# Helical minibinder variants against a Bacillus Gly-Xaa-Xaa repeat protein

The binder covered a stretch of β-strands on a Gly-Xaa-Xaa repeat protein from Bacillus, a surface where serines and threonines mix with hydrophobic side chains and a few acidic ones. All structures and binding outcomes here were computed, not measured.

Target sequence: PAGAQGATGAQGPAGATGATGAQGATGATGASGTPVPVTTAVLGNTIAQTVSPGSNVQFNETFELTNISFNGSDTLTVLETGVYDISFSASTTFPGSSPFGFGLSFNGQPPSRNFSTNVIGSAVSFSTIITLQAGTTISVQPTANTISIPNTGETTAILSVFRIY

Starting binder, 72 residues: DIKRLMRIYLNYANSLLESDMGLSPEEVKKAFEKEINEKFKNEGISESLIKLLGSMVAVRYEKTKEYRKELQ

A model of the two together, with the target as the first chain:
């Protein structure tokens, strides 16, 4: 367990990342050298689901959850006002037909049509950096048409949220 | 295991906030995938999961460059 957490480089918490001879990882763990309270959620999905507009993508895996609330199924709640980096990627069974895509639903509102979703290989992905107020909820919804996320026996969707400031 | 993978992903994402690698998004994606393949060589992490994370890294790298430019 390399150390790349509160301790930088190759010690303790960085131990989960410290096998890195991870000196370049000192740069990767440099976040600890510019201290921002750890505020992170990483959710995943391993089950098949068909998601209609107005409905939330479901997540059955929680890989990280610190200082962000999660309702156990589909919705994160930001606990502190700040600037957040939000990224999503999913394998879908409906690539290449338009219009399609995923976007962020804040406070239960449908995502805007301007949420771009990039198709990269078999993945439909987006990322954004945005200021959110404490109490804002975050969910992922289709931007246009119903989309299916498959069960492949592996993680087929990931939502990552972390606070920058 | 998966938790270790996600921590490496988060460290990579944080490093992109602090510096431009001077690479294209596709090159950054490939560098990330190479690191994961090397570090998890004998642990059975699926190629499709690595590709999902790599795609996220590529999109994030482009967005982070734009954000850093605005801070200057």

At the start, the binder's first helix lay against the target's Thr40, Val42, Phe63, Phe162 and Ile164. Its third helix ran across the target's Ser87 to Ala90, Ser125 to Ile129 and Ile158. Each variant was made from the working design, meaning the best so far, and compared with it. All changes name binder residues.

## Met6Leu

Against the working design, the Met6Leu variant tied on predicted affinity and was not kept. In the first helix, leucine met the target's Val42 and Phe63 just as methionine had, suggesting that either hydrophobic side chain could cover this patch.

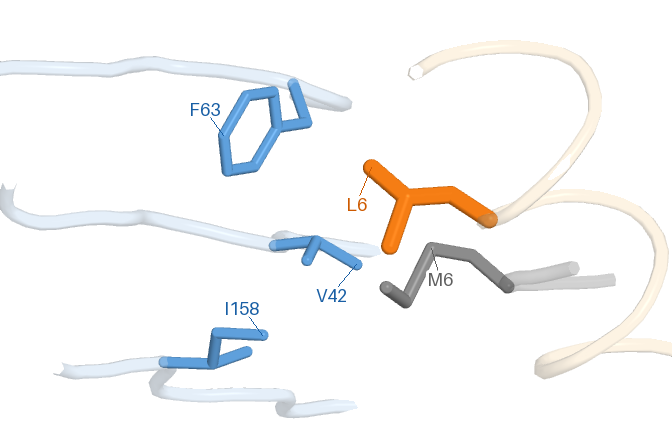
Met6Leu near the target's Val42, Phe63 and Ile158, with the old side chain gray, the new one orange and target residues blue. Each close-up shows one of several predicted models, with close polar atoms joined by dashes; the text follows the consensus of the predictions, so the two can differ.

## Leu52Met/Arg60Asn

Leu52Met/Arg60Asn came out far better in predicted binding and became the working design. Both positions lie in the third helix. Methionine kept leucine's contacts with the target's Ser89 and Thr156 and reached Ile158, but gave up Ala90 and a backbone hydrogen bond to Ser89.

Arg60 had formed a salt bridge with the target's Asp85, hydrogen-bonded to Ser87 and Ser160, and touched Phe162. Asparagine instead hydrogen-bonded to Asp85 and Ser127. As the binder shifted, its Tyr9 also bonded to the target's Ser87. A flexible methionine and a compact amide may fit these strands more comfortably, though neither change was tested alone.

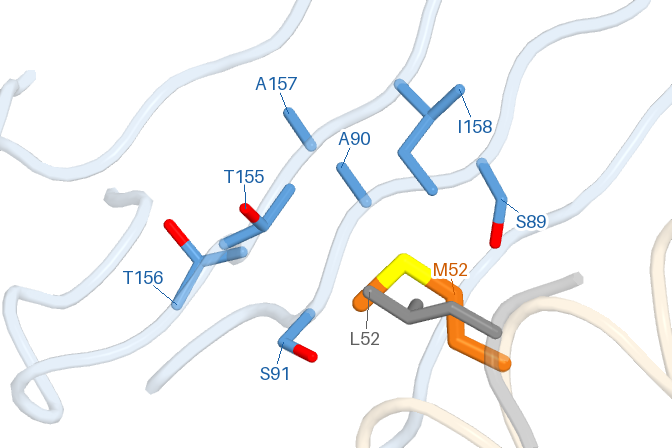
Leu52Met beside the target's Ser89, Thr156 and Ile158.

## Met52Phe

Given Met52Phe, the model expected greatly diminished binding, and methionine stayed. The variant could not be placed reliably on the target. A rigid ring may be too bulky for the space that methionine occupied among the target's Ser89, Thr156 and Ile158.

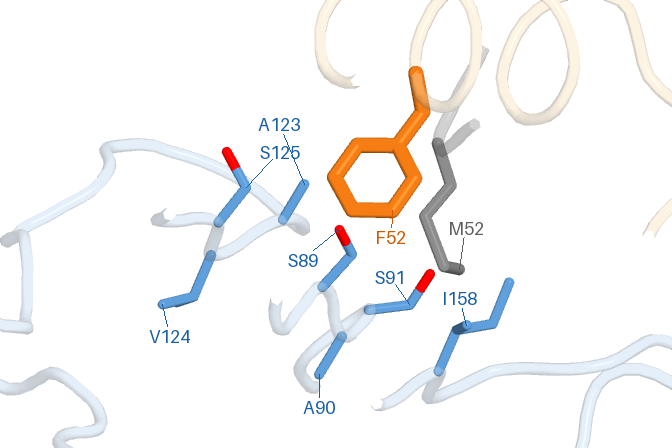
Met52Phe with the target's Ser89, Ser91 and Ile158.

## Arg7Lys

Judged against the working design, the Arg7Lys variant's predicted hold was neither firmer nor looser, so arginine remained. In the first helix it had formed a salt bridge with the target's Glu64, which lysine only grazed. That ion pair apparently contributed little.

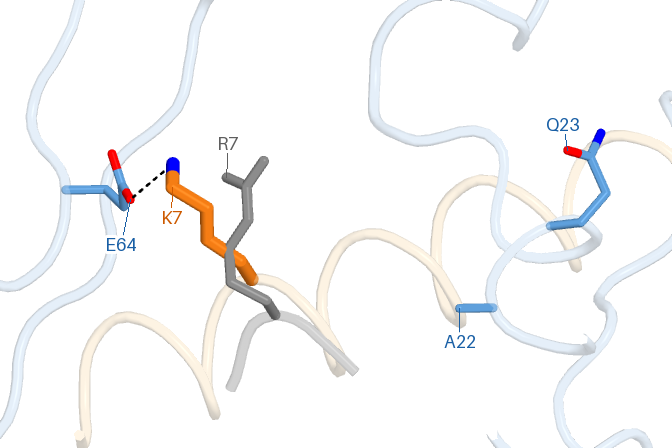
Arg7Lys near the target's Glu64.

## Gly22Lys

The Gly22Lys variant won on predicted affinity and was carried forward. Neither residue at this loop position made lasting contact with the target. The binder shifted, bringing its Asn14 against the target's Phe162 and taking its Leu17 off that ring, but the contacts did not explain the gain.

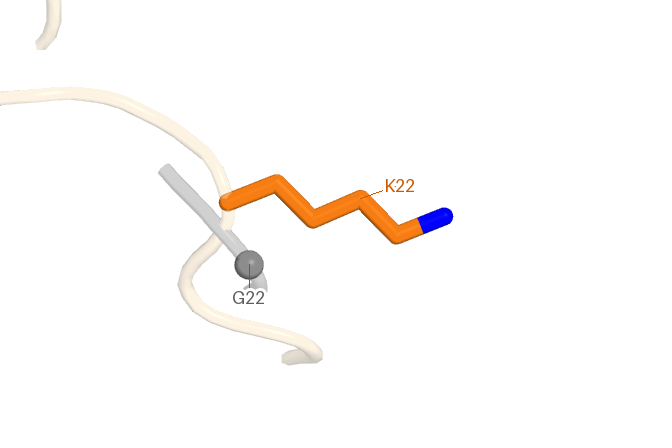
Gly22Lys, with no target residue near enough to be drawn.

## Met56Trp/Val59Trp

Met56Trp/Val59Trp was predicted to bind far worse and was dropped. In the third helix, Met56 had rested on the target's Ser87, Phe88, Ser89 and Ile158, and Val59 on Ser125 through Ser127. With two tryptophans, no dependable binding arrangement emerged. The helix probably lay too close to the strands for so much bulk, although either change could have been responsible.

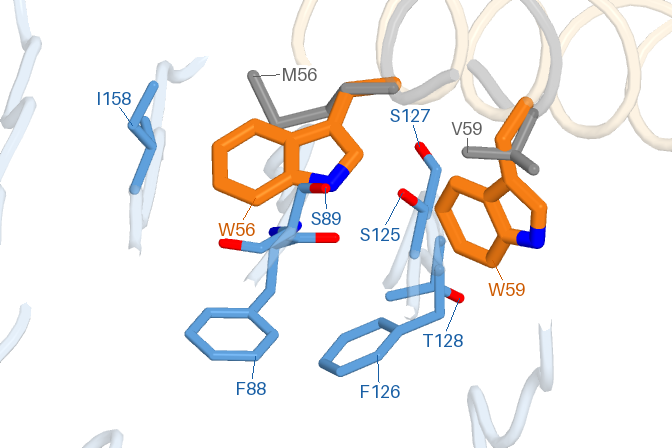
Met56Trp/Val59Trp laid onto the earlier design's pose, with the target's Phe88, Ser89, Ser125 to Ser127 and Ile158.

## Glu18Ile

With Glu18Ile, expected binding was essentially unaltered, and the change was not adopted. This first-helix position only brushed the target's repeat region, at Ala2 as glutamate and at Thr29 as isoleucine. There was seemingly little for a hydrophobic side chain to bury.

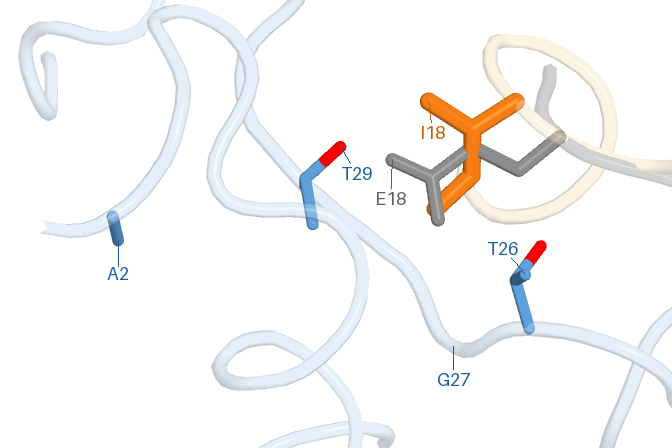
Glu18Ile near the target's Ala2 and Thr29.

## Leu17Ala

The Leu17Ala variant's modelled hold was looser than the working design's, so leucine stayed. It had anchored this part of the first helix on the target's Ile164, and alanine made no persistent contact. The binder's Ser46 and Ser48 also lost their hydrogen bonds to the target's Glu154. Removing the hydrophobic contact may have unsettled the wider interface.

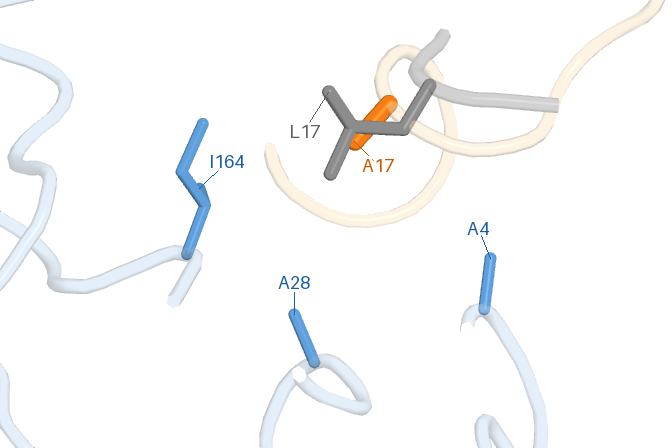
Leu17Ala beside the target's Ile164.

## Asn14Ile

Asn14Ile beat the working design on predicted affinity and was kept. Both side chains lay against the target's Phe162 from the first helix, but a hydrocarbon is probably a better partner for that ring than an amide, which is costly to remove from water. The binder's Met52 also reached the target's Ser91, while its Tyr9 lost the bond to Ser87 and its Tyr67 left the target's Tyr165.

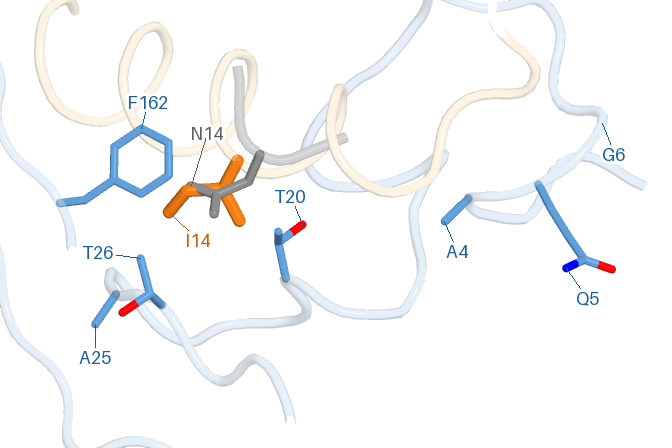
Asn14Ile beside the target's Phe162.

## Lys3Leu/Ser46Tyr

Lys3Leu/Ser46Tyr came out far worse in predicted binding and was discarded, with no trustworthy placement on the target. Lys3, in the first helix, had only skimmed the target's Phe63, whereas Ser46, in a loop, had hydrogen-bonded to Glu154. Replacing that small donor with a large ring is a plausible cause, but the two changes were not separated.

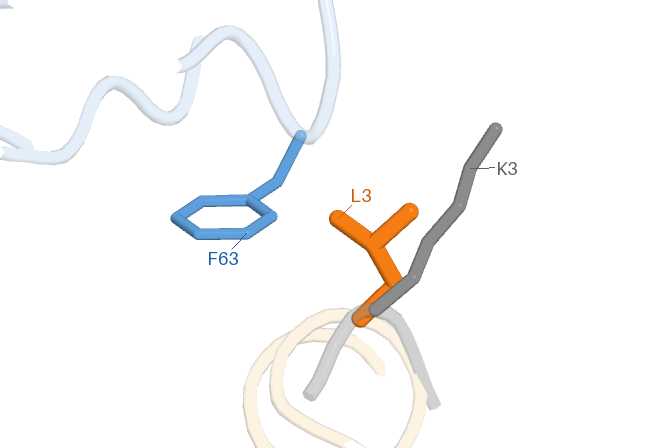
Lys3Leu near the target's Phe63, with the variant laid onto the earlier design's pose.

## Tyr12His/Glu18Asp

Given Tyr12His/Glu18Asp, the model expected about the same binding, and neither first-helix change was kept. Tyr12 had touched the target's Ala10 and hydrogen-bonded to its backbone, and histidine maintained neither interaction. Position 18 traded a glancing contact with the target's Gln5 for one with Thr26. These repeat-region contacts appeared dispensable, though the return of the bond from the binder's Tyr9 to Ser87 could have masked a loss.

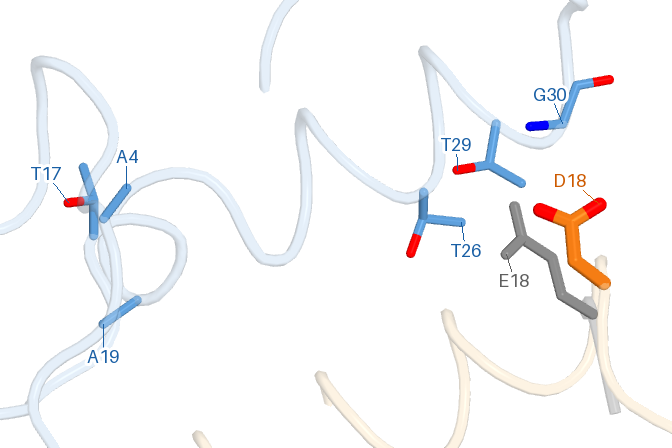
Glu18Asp near the target's Thr26 and Thr29.

## Ser15Tyr

Judged against the working design, Ser15Tyr had a looser predicted hold and was set aside. Serine had no regular partner at this first-helix position, while tyrosine reached the target's Ala4. The binder's Tyr9 again bonded to the target's Ser87. These added contacts left the decline unexplained.

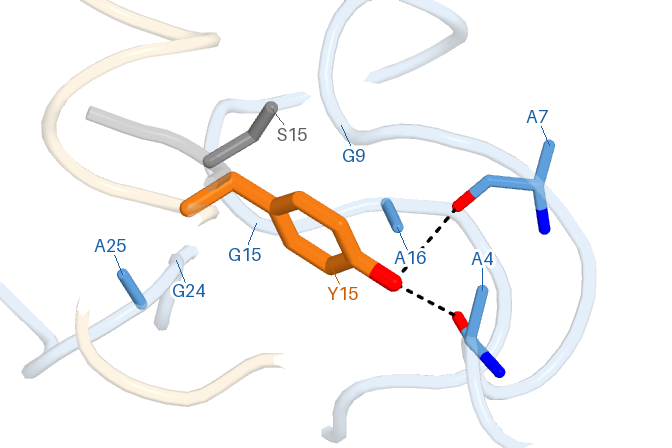
Ser15Tyr near the target's Ala4, Ala7 and Gly9.

## Leu53Tyr

The Leu53Tyr variant lost on predicted affinity, and leucine was retained. Both residues touched the target's Ile158 from the third helix, but the binder shifted. Its Met6 left the target's Ile158, its Leu10 left Thr40, and its Ser48 lost the bond to Glu154. New contacts with the target's Ser87, Ser89 and Thr128 did not compensate, suggesting that the larger ring disturbed how the helices sat.

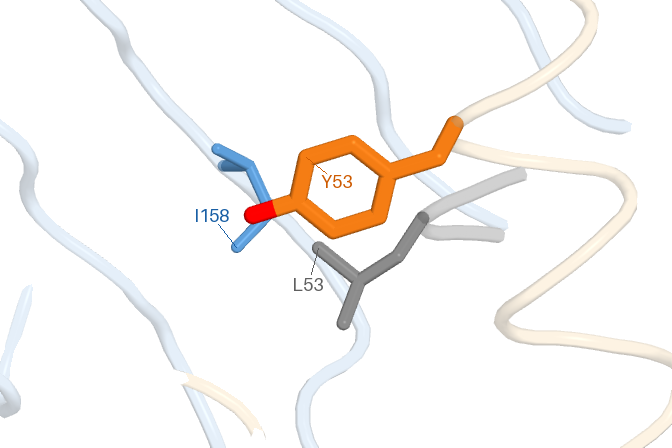
Leu53Tyr beside the target's Ile158.

## Leu10Gln/Met52Gln

Leu10Gln/Met52Gln was predicted to bind worse and was not carried forward. Leu10, in the first helix, had covered the target's Thr40, Val42 and Phe162. Glutamine still touched the latter two and hydrogen-bonded to Thr40 and Ser160. Gln52 bonded to the target's Ser89, Ser91 and the backbone of Thr156, but lost methionine's contact with Ile158. The new bonds probably failed to repay the cost of burying polar groups, though each change's share was unknown.

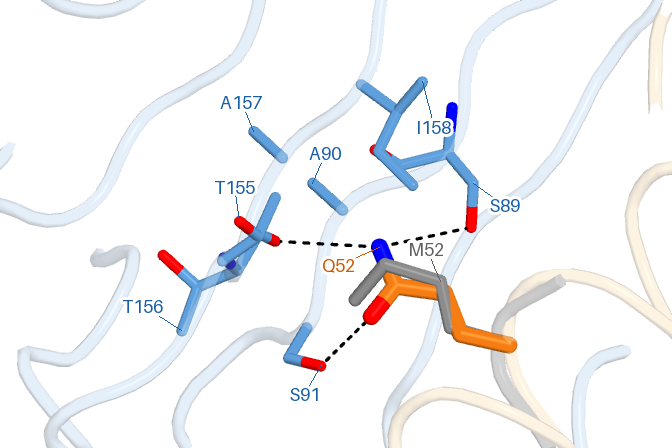
Met52Gln among the target's Ser89, Ser91, Thr156 and Ile158.

## Ile8Ala

With Ile8Ala, expected binding stayed about level, and isoleucine remained. Neither side chain engaged the target from this first-helix position, consistent with its lying outside the interface.

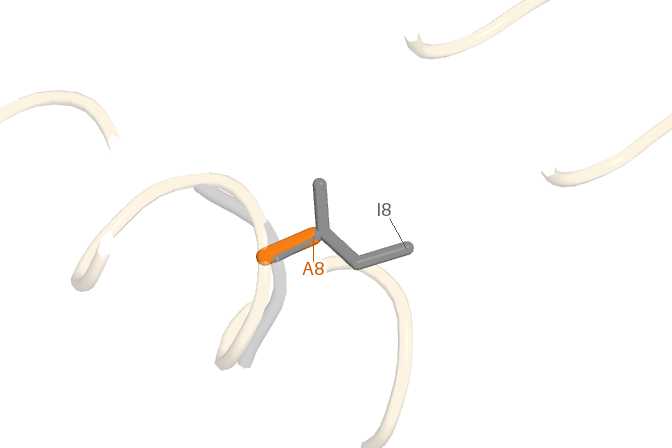
Ile8Ala, with no target residue close enough to be shown.

## Ala13Arg

The Ala13Arg variant's predicted hold was far looser than the working design's, and it was rejected. Alanine had sat against the target's Phe162 from the first helix. Arginine kept that contact and added a salt bridge to Asp85, while the binder's Val59 lost contact with the target's Ser125. A long, charged side chain probably crowded a space suited to a methyl group.

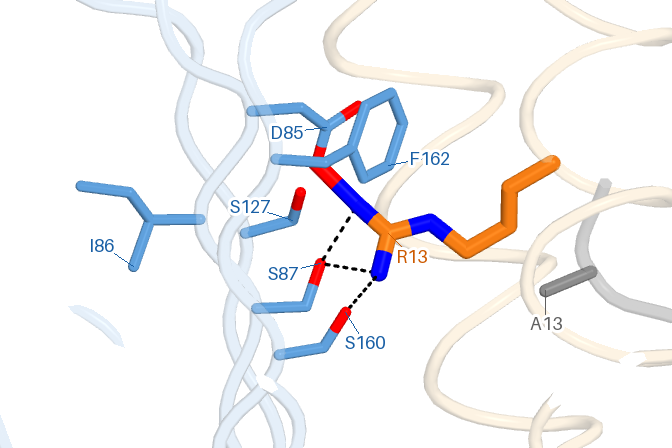
Ala13Arg with the target's Asp85, Ser87 and Phe162.

## The resulting design and what the target favors

The best design combined Asn14Ile, Gly22Lys, Leu52Met and Arg60Asn. It was predicted to bind far better than the start, with a confidently modelled interface.

Final binder: DIKRLMRIYLNYAISLLESDMKLSPEEVKKAFEKEINEKFKNEGISESLIKMLGSMVAVNYEKTKEYRKELQ

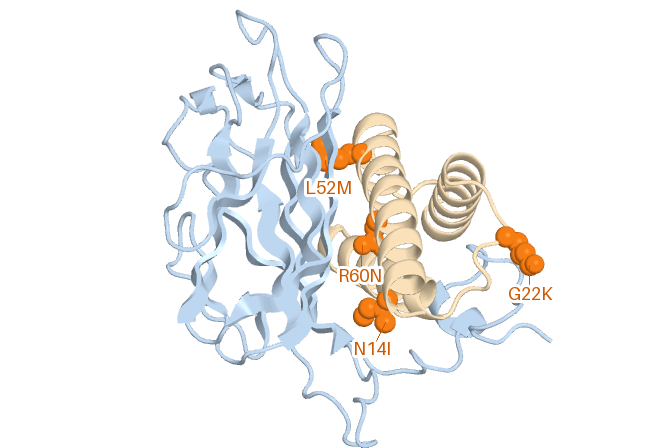
The whole final complex, with the target pale blue, the binder pale orange and side chains that differ from the start as orange spheres.

The predictions favored aliphatic side chains along the binder's first helix: methionine or leucine at 6 for the target's Val42 and Phe63, Leu10 and Ile14 around Phe162, and Leu17 on Ile164. Position 13 did far better as alanine than as arginine. Lysine at loop position 22 was also favored, for no evident reason.

In the third helix, the favored arrangement placed Met52, Leu53 and Met56 around the target's Ile158, with Val59 over Ser125 to Ser127. Short polar side chains supplied hydrogen bonds, from Asn60 to the target's Asp85, Ser87 and Ser127 and from Ser46 and Ser48 to Glu154. Several of these preferences rested on paired changes.

The predictions argued against aromatic bulk at binder positions 52 and 53, tryptophans at 56 and 59 together, and glutamines at 10 and 52 together. They gave no reward for reaching toward the target's repeat region, and they favored close hydrophobic fit on the strands over extra salt bridges or hydrogen bonds.